Editing a minibinder against a Pseudogymnoascus PPPDE protein

The target is a PPPDE domain-containing protein from Pseudogymnoascus.

Target sequence, possibly one domain of the protein: MSYTVYTAEYLGSPNHVGLFVETSSDGSGQIYHVVGTILNGMIYENKLGKKPEDSVSFVPGSKKVVGRIGQADMGKLDSLCRSIPPPARQVMLNGSRIDPSKPLRRCGEWVEEVKTAARSNGLIYQ

Starting minibinder, 91 residues: DNLDEISKLLEEADKIDIDEYKKLAPLYKKLGEMVAKELGEKKLEKEFKKLMKEKSDIYENLKKKSKDPEEVEFIFYNVVLEAVLEKIFGF

This is the structural model for those sequences.
């Protein structure tokens, strides 16, 4: 048994991005994302989630197919997510960059890193 | 001071699901007050109006998805205030 993997966006500045695995016929499933801010540092979270389109904050048209994952491999996806550090604190209270030489890394960047690694490992396949 | 309070309010808000907007509303009201103190009320009003115009399609989409006008206003206020924070303070 396999599930479709999506990325989905939710309203924010910048938009929140999560990796969503649709595990139920009603469109609900499992969310893999980071939460928090680059002011305070972000934390990885893996939880049950309703169908993305049912959230008022869901960005219309933002649900994009990434690939498929086997049901037996869901634990490996969680382990992969835990192996990729969440975005750290990157700005000071006055808004100054802690390291001005680095681009900001937020939830979107983290999700792309997970997506790339999962595809490279054959965990998420087309 | 104001920046410390802004940081604390953001940390508290991050622990609450966006779908629980009634719990978030008091935090975002305080956040808006602290941003006004830090930036100045006239400058905040100017930036807020500008960003509201830029994000008007978001507001229209929220009205289509929710039958609760207070939910629509709250979520839109949050999005715009977060955009002010990102634009002005780099958050």
């Amino acid at each position: 048994m396999s599930y479709t993997v999506y990325t989905a966006e939710y309203l924010g500045s910048p938009n929140h991005v999560g990796l969503f695995v649709e595990t139920s016929s009603d469109g609900s499933g499992q969310i893999y994302h980071v939460v928090g801010t680059i002011l305070n540092g972000m934390i990885y979270e893996n939880k049950l989630g309703k169908k993305p389109e049912d959230s008022v904050s869901f960005v219309p048209g933002s649900k994009k197919v990434v690939g498929r994952i086997g049901q037996a491999d869901m634990g490996k996806l969680d382990s992969l997510c835990r192996s990729i550090p969440p975005p750290a604190r990157q700005v000071m209270l006055n808004g100054s960059r802690i390291d001005p030489s680095k681009p900001l890394r937020r939830c979107g960047e983290w999700v792309e890193e997970v997506k790339t690694a999962a595809r490279s490992n054959g965990l998420i396949y087309q | 001071d104001n920046l410390d309070e802004i940081s604390k309010l953001l940390e508290e808000a991050d622990k609450i699901d966006i779908d629980e907007y009634k719990k978030l509303a008091p935090l975002y009201k305080k956040l808006g007050e602290m941003v006004a103190k830090e930036l100045g009320e006239k400058k905040l009003e100017k930036e807020f109006k500008k960003l509201m115009k830029e994000k008007s399609d978001i507001y229209e989409n929220l009205k289509k998805k929710s039958k609760d006008p207070e939910e629509v206003e709250f979520i839109f206020y949050n999005v715009v205030l977060e955009a002010v924070l990102e634009k002005i303070f780099g958050f």

All structures and binding changes here are computed rather than measured, and reflect how a structure prediction model rates each variant's interface.

The first round makes the edit E82K, reversing the charge of a glutamate in binder helix 4 that brushes the target's G12 and S13. This is predicted to impair binding severely. The model can no longer place the binder with confidence, so there are no new contacts to inspect. A positive charge may be unwelcome beside this loop, and the starting design stays.

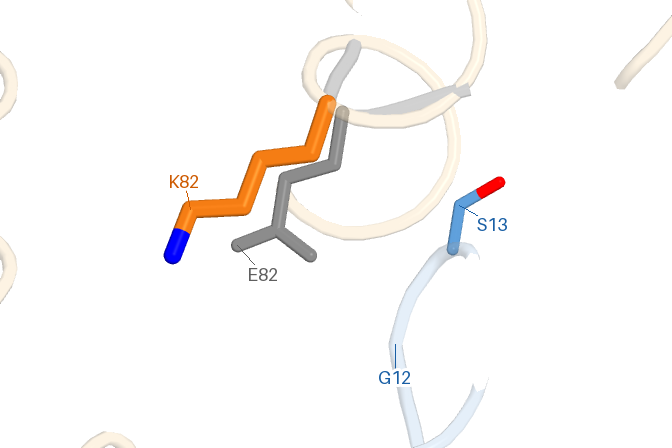
E82K beside target G12 and S13, with the old side chain in gray, the new one in orange and target residues in blue. Each close-up shows one of several predicted models, with close polar atoms joined by dashes; a bond that most other predictions lack is treated as absent in the text.

Round two tries I58K in helix 3, where the isoleucine rests against the target's L11. The variant comes out far behind in the prediction, with no reliable binding arrangement. The likely reason is that a charged lysine makes a poor partner for the target's oily leucine.

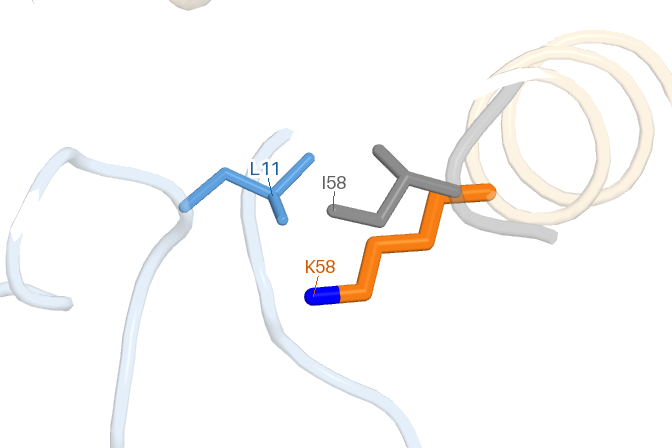
I58K next to the target's L11.

Next comes F89H in helix 4, replacing a phenylalanine that only grazes the target's G95. The edit is predicted to be very harmful, and the binder's placement becomes uncertain. Such a faint contact hardly explains the loss, though the smaller, more polar histidine may weaken hydrophobic packing nearby.

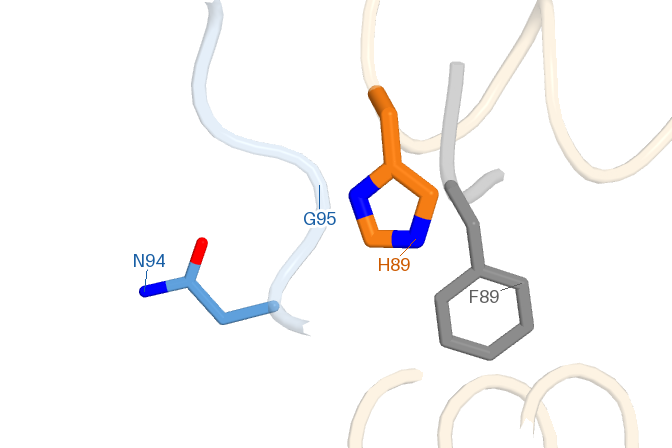
F89H with target residues N94 and G95.

Round four stays in helix 4 with A83L, enlarging an alanine that lightly touches the target's S13. Predicted binding falls sharply, and the model finds no convincing way to dock the two proteins. There may be too little room here for leucine. The starting design remains the best design so far.

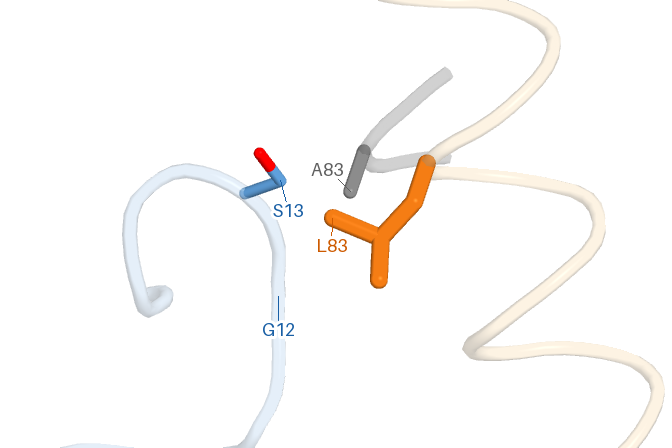
A83L alongside the target's G12 and S13.

Round five moves to helix 1 with E11K, at a glutamate that just reaches the target's N40. This is predicted to improve binding greatly. The lysine lies against N40, and elsewhere the binder's L62 gains contact with target V56. Lysine's longer hydrocarbon stem may offer N40 a better surface, and the charge reversal could also ease repulsion within an acidic helix. E11K is carried forward.

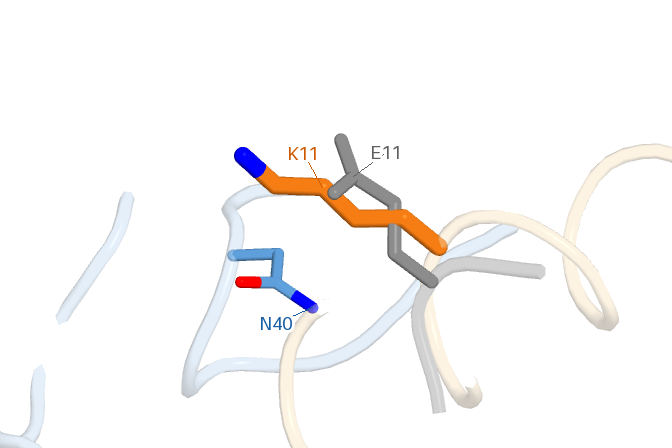
E11K and the target's N40.

In round six, K65L replaces a helix 3 lysine that touches target V56 and hydrogen-bonds to the target backbone at E53, S55 and F58. The prediction puts it far behind the best design so far, without a trustworthy pose. Leucine's side chain cannot make those hydrogen bonds, which probably anchor this end of the helix.

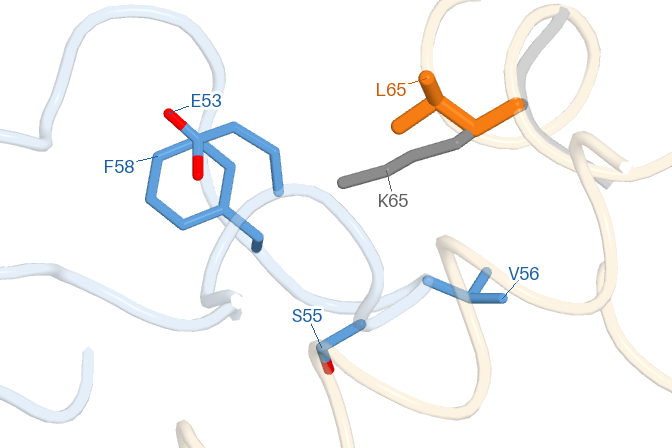
K65L laid onto the earlier design's pose, with target E53, S55, V56 and F58.

The next edit, E71I, changes a helix 4 glutamate that also sits against target V56. It is predicted to be very harmful, leaving the model unsure where the binder belongs. Isoleucine looks like a natural partner for valine, so that contact does not explain the result. Perhaps the charge matters, or the branched side chain fits poorly near the start of the helix.

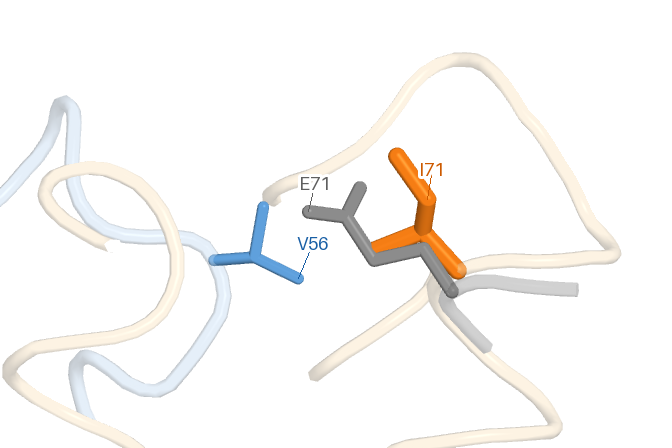
E71I overlaid on the earlier design's pose, beside target V56.

Round eight tests D17S in the loop after helix 1, where the aspartate forms a salt bridge with the target's K47. The edit is predicted to impair binding badly, and no dependable complex emerges. Neutral serine cannot replace the charge pairing, which suggests that the bridge helps hold the loop on the target.

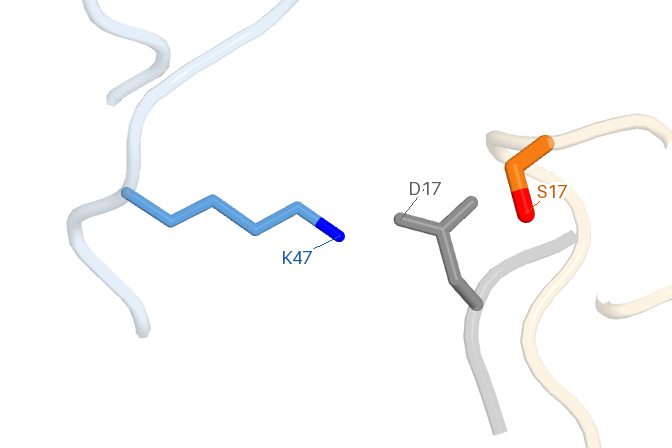
D17S placed on the earlier design's pose, near target K47.

Round nine makes F91M at the binder's C-terminus. The phenylalanine nestles among target L39, V91 and L93, while its backbone hydrogen-bonds to target R106. The swap is predicted to be harmless, though no gain. Methionine keeps the L39 contact and the backbone bond, so a flexible hydrophobic side chain seems to suffice. F91 stays.

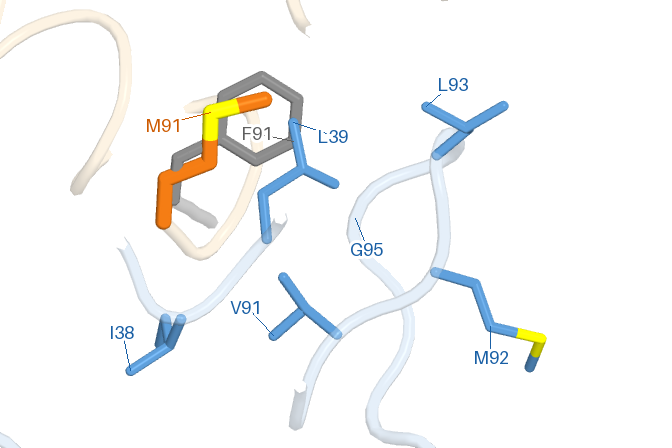
F91M among target residues I38, L39, V91, M92, L93 and G95.

P69E follows, exchanging a helix 4 proline that has no consistent contact with the target. Predicted binding is essentially unchanged. The glutamate makes no lasting contact either, so the position probably has little part in the interface, and the edit is not kept.

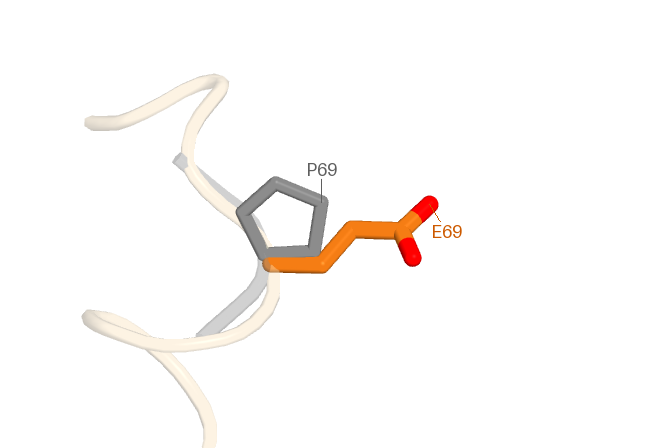
P69E, with no target residue close enough to draw.

Round eleven tries L44F in helix 3, at another residue without a steady partner on the target. This variant comes out far ahead in the prediction. The phenylalanine finds no steady partner itself, but the binder's E82 gains a hydrogen bond to the backbone of target S13. The effect appears indirect, perhaps because the larger ring adjusts how the binder's helices fit together. L44F joins E11K in the best design so far.

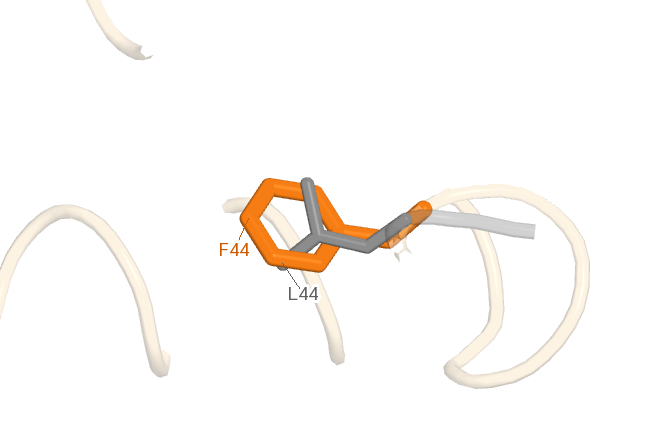
L44F, with no target residue near enough to appear.

In round twelve, D14S shortens a helix 1 aspartate that lies against the target's G36. The edit is predicted to impair binding. Serine only skims target V35 and G36. Although binder L10 picks up target T37, binder K11 loses its contact with target N40, and binder F91 with target L93. The smaller side chain may let the helix settle into a less favorable position.

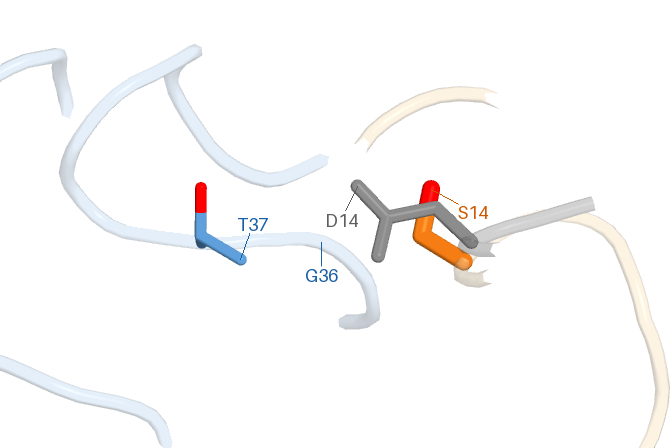
D14S beside the target's G36 and T37.

Round thirteen makes S7E, also in helix 1, where serine hydrogen-bonds to target N40 through both its side chain and its backbone. The variant falls far behind in the prediction. Both bonds disappear, leaving glutamate in glancing contact with target N40 and L93. A short polar side chain probably suits this close approach better than a long, charged one.

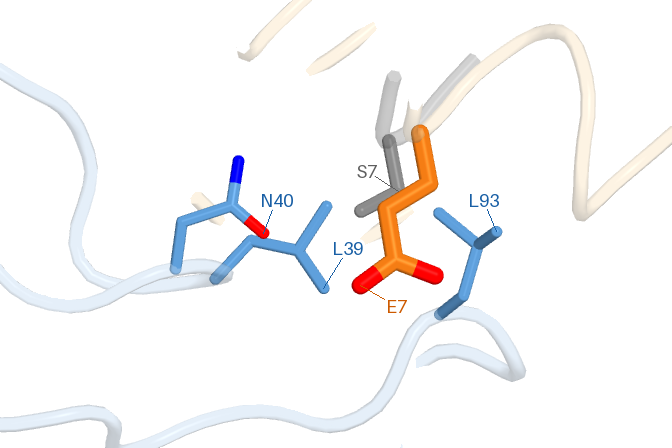
S7E with target residues L39, N40 and L93.

Next is E86S in helix 4, at a glutamate in light contact with the target's S13, P14 and R106. It is predicted to be very harmful. Of those contacts, serine retains only a faint one with S13. The binder's F89 gains target L93 and its F91 trades L93 for target I38, while its E82 loses the bond to S13. The glutamate may help position this helix, possibly through attraction to the positive R106.

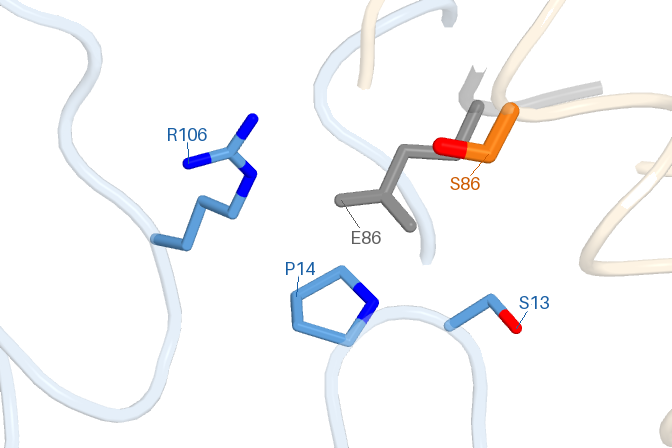
E86S near the target's S13, P14 and R106.

Round fifteen brings N78R, replacing a helix 4 asparagine that makes no sustained contact with the target. The edit is predicted to be helpful. Arginine hydrogen-bonds to the backbone of target L11 and to target S57, while binder I18 settles against S57 and binder E82 against target S13. Its length likely lets it bridge two target loops that asparagine could not reach. N78R is carried forward with E11K and L44F.

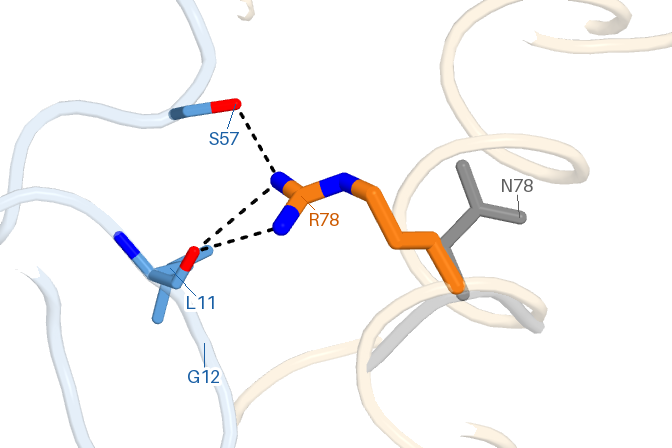
N78R with target residues L11, G12 and S57.

In round sixteen, L3A trims a helix 1 leucine that leans on the target's L93. The prediction has it about level with the best design so far. Alanine scarcely reaches L93, but the binder's I6 and F89 now contact that leucine, and its E86 meets target S13. These contacts may make up for the lost bulk. L3 is retained.

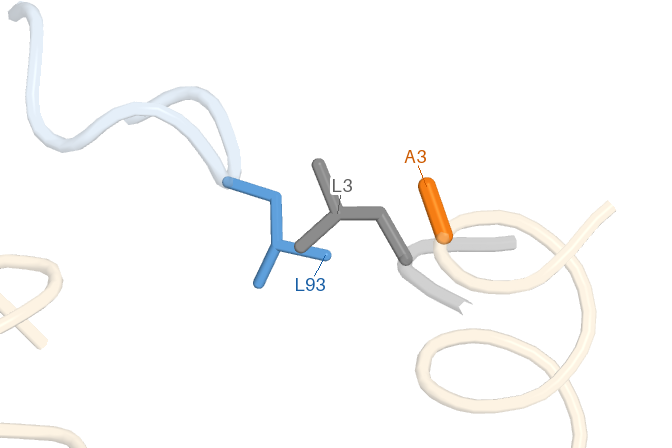
L3A next to the target's L93.

Round seventeen repeats F91M, now with F44 and R78 in the binder. Phenylalanine still contacts target L39, V91 and L93, with a backbone bond to target R106. Again the edit is predicted to be harmless without helping. Methionine touches target T37 and L39 and preserves the backbone bond, supporting the idea that an aromatic ring is optional here. It is not adopted.

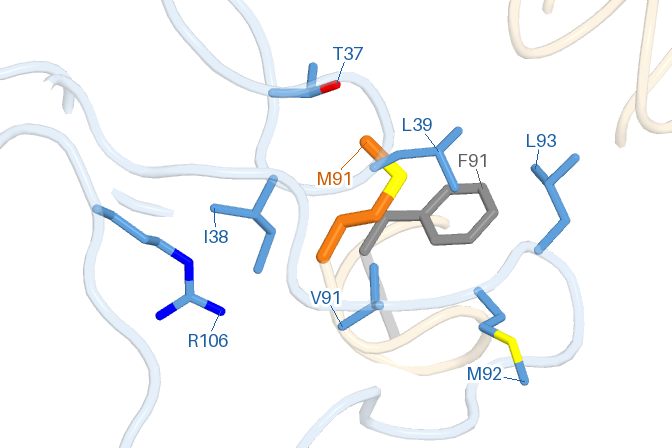
F91M among target T37, I38, L39, V91, M92, L93 and R106.

Round eighteen tries E71L, returning to the helix 4 glutamate beside target V56. This is predicted to impair binding severely. Leucine maintains the V56 contact, yet binder I18 parts from target S57, and binder D19 loses both its packing and its hydrogen bond with target S55. Since isoleucine and the more helix-friendly leucine both fare poorly, the loss of glutamate's charge or polarity is a likelier cause than side-chain shape.

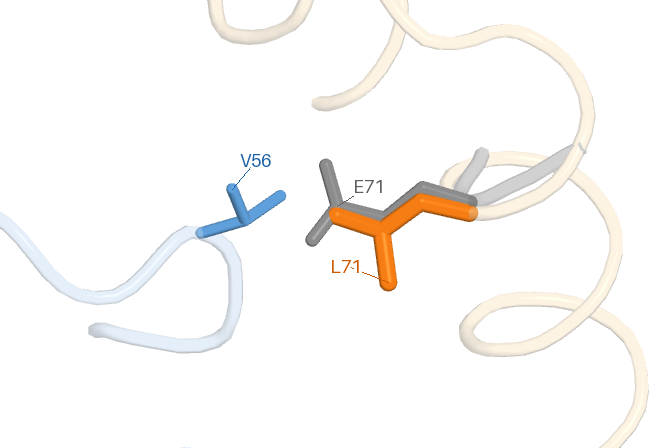
E71L beside the target's V56.

Round nineteen revisits S7E with R78 present in the binder, where the helix 1 serine still bonds to target N40 through side chain and backbone. The variant comes out behind in the prediction. This time glutamate keeps the backbone bond and rests against target L39 and L93, and binder F89 also gains L93. That may explain why the loss is milder than before, but both attempts give up the side-chain bond to N40. S7 stays.

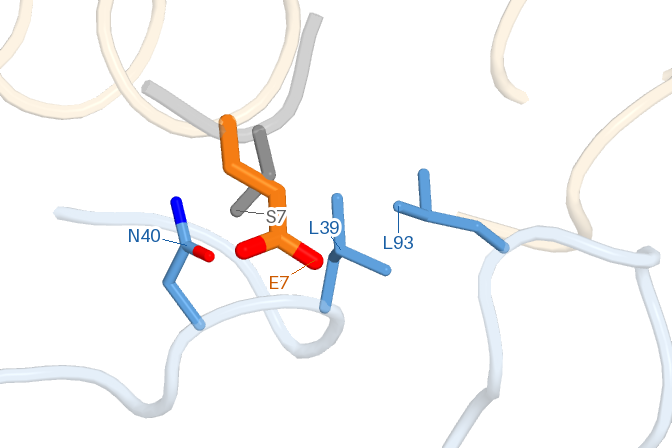
S7E alongside target L39, N40 and L93.

The best design overall is the one from round fifteen, carrying E11K, L44F and N78R. It comes out far ahead of the starting design in the prediction, and its interface is modelled with confidence.

Final sequence: DNLDEISKLLKEADKIDIDEYKKLAPLYKKLGEMVAKELGEKKFEKEFKKLMKEKSDIYENLKKKSKDPEEVEFIFYRVVLEAVLEKIFGF

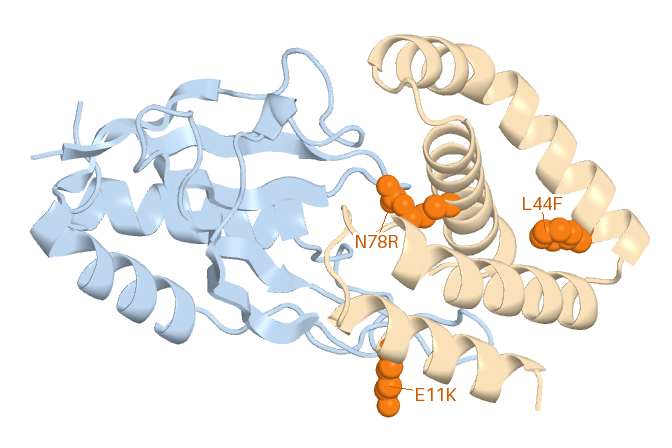
The whole final complex, with the target in pale blue, the binder in pale orange and the side chains changed by E11K, L44F and N78R as orange spheres.

Against this target, the predictions favor a binder that covers several hydrophobic spots on the loops and makes well-placed polar contacts around them. Target L11 is met by the binder's I58, L62 and V79, and target V56 by a mixed group of binder K65, S66, E71 and I75. The target's L39, V91 and L93 receive binder position 91, where phenylalanine and methionine serve about equally well and the backbone bonds to target R106.

The polar positions look more particular. The predictions favor a small hydrogen-bonding serine at binder position 7 and a lysine at 11, both facing target N40, and an aspartate at 14 against target G36. The binder's acidic D17 and D19 pair with target K47 and K50, although D19 was never varied. Long, basic side chains suit binder positions 65 and 78, where they reach the target's backbone. Away from direct contact, phenylalanine is preferred to leucine at binder position 44, while positions 3 and 69 tolerate the edits tried.

The predictions argue against putting lysine at binder position 58, making K65 or E71 hydrophobic, lengthening S7 to glutamate, or reducing D14 or D17 to serine. They also favor keeping E82 and E86 acidic, A83 small and F89 hydrophobic. These helix 4 residues had only faint contact with the target when they were edited, yet changing any one of them carried a large predicted cost, so a light contact does not mean that a position is free to change.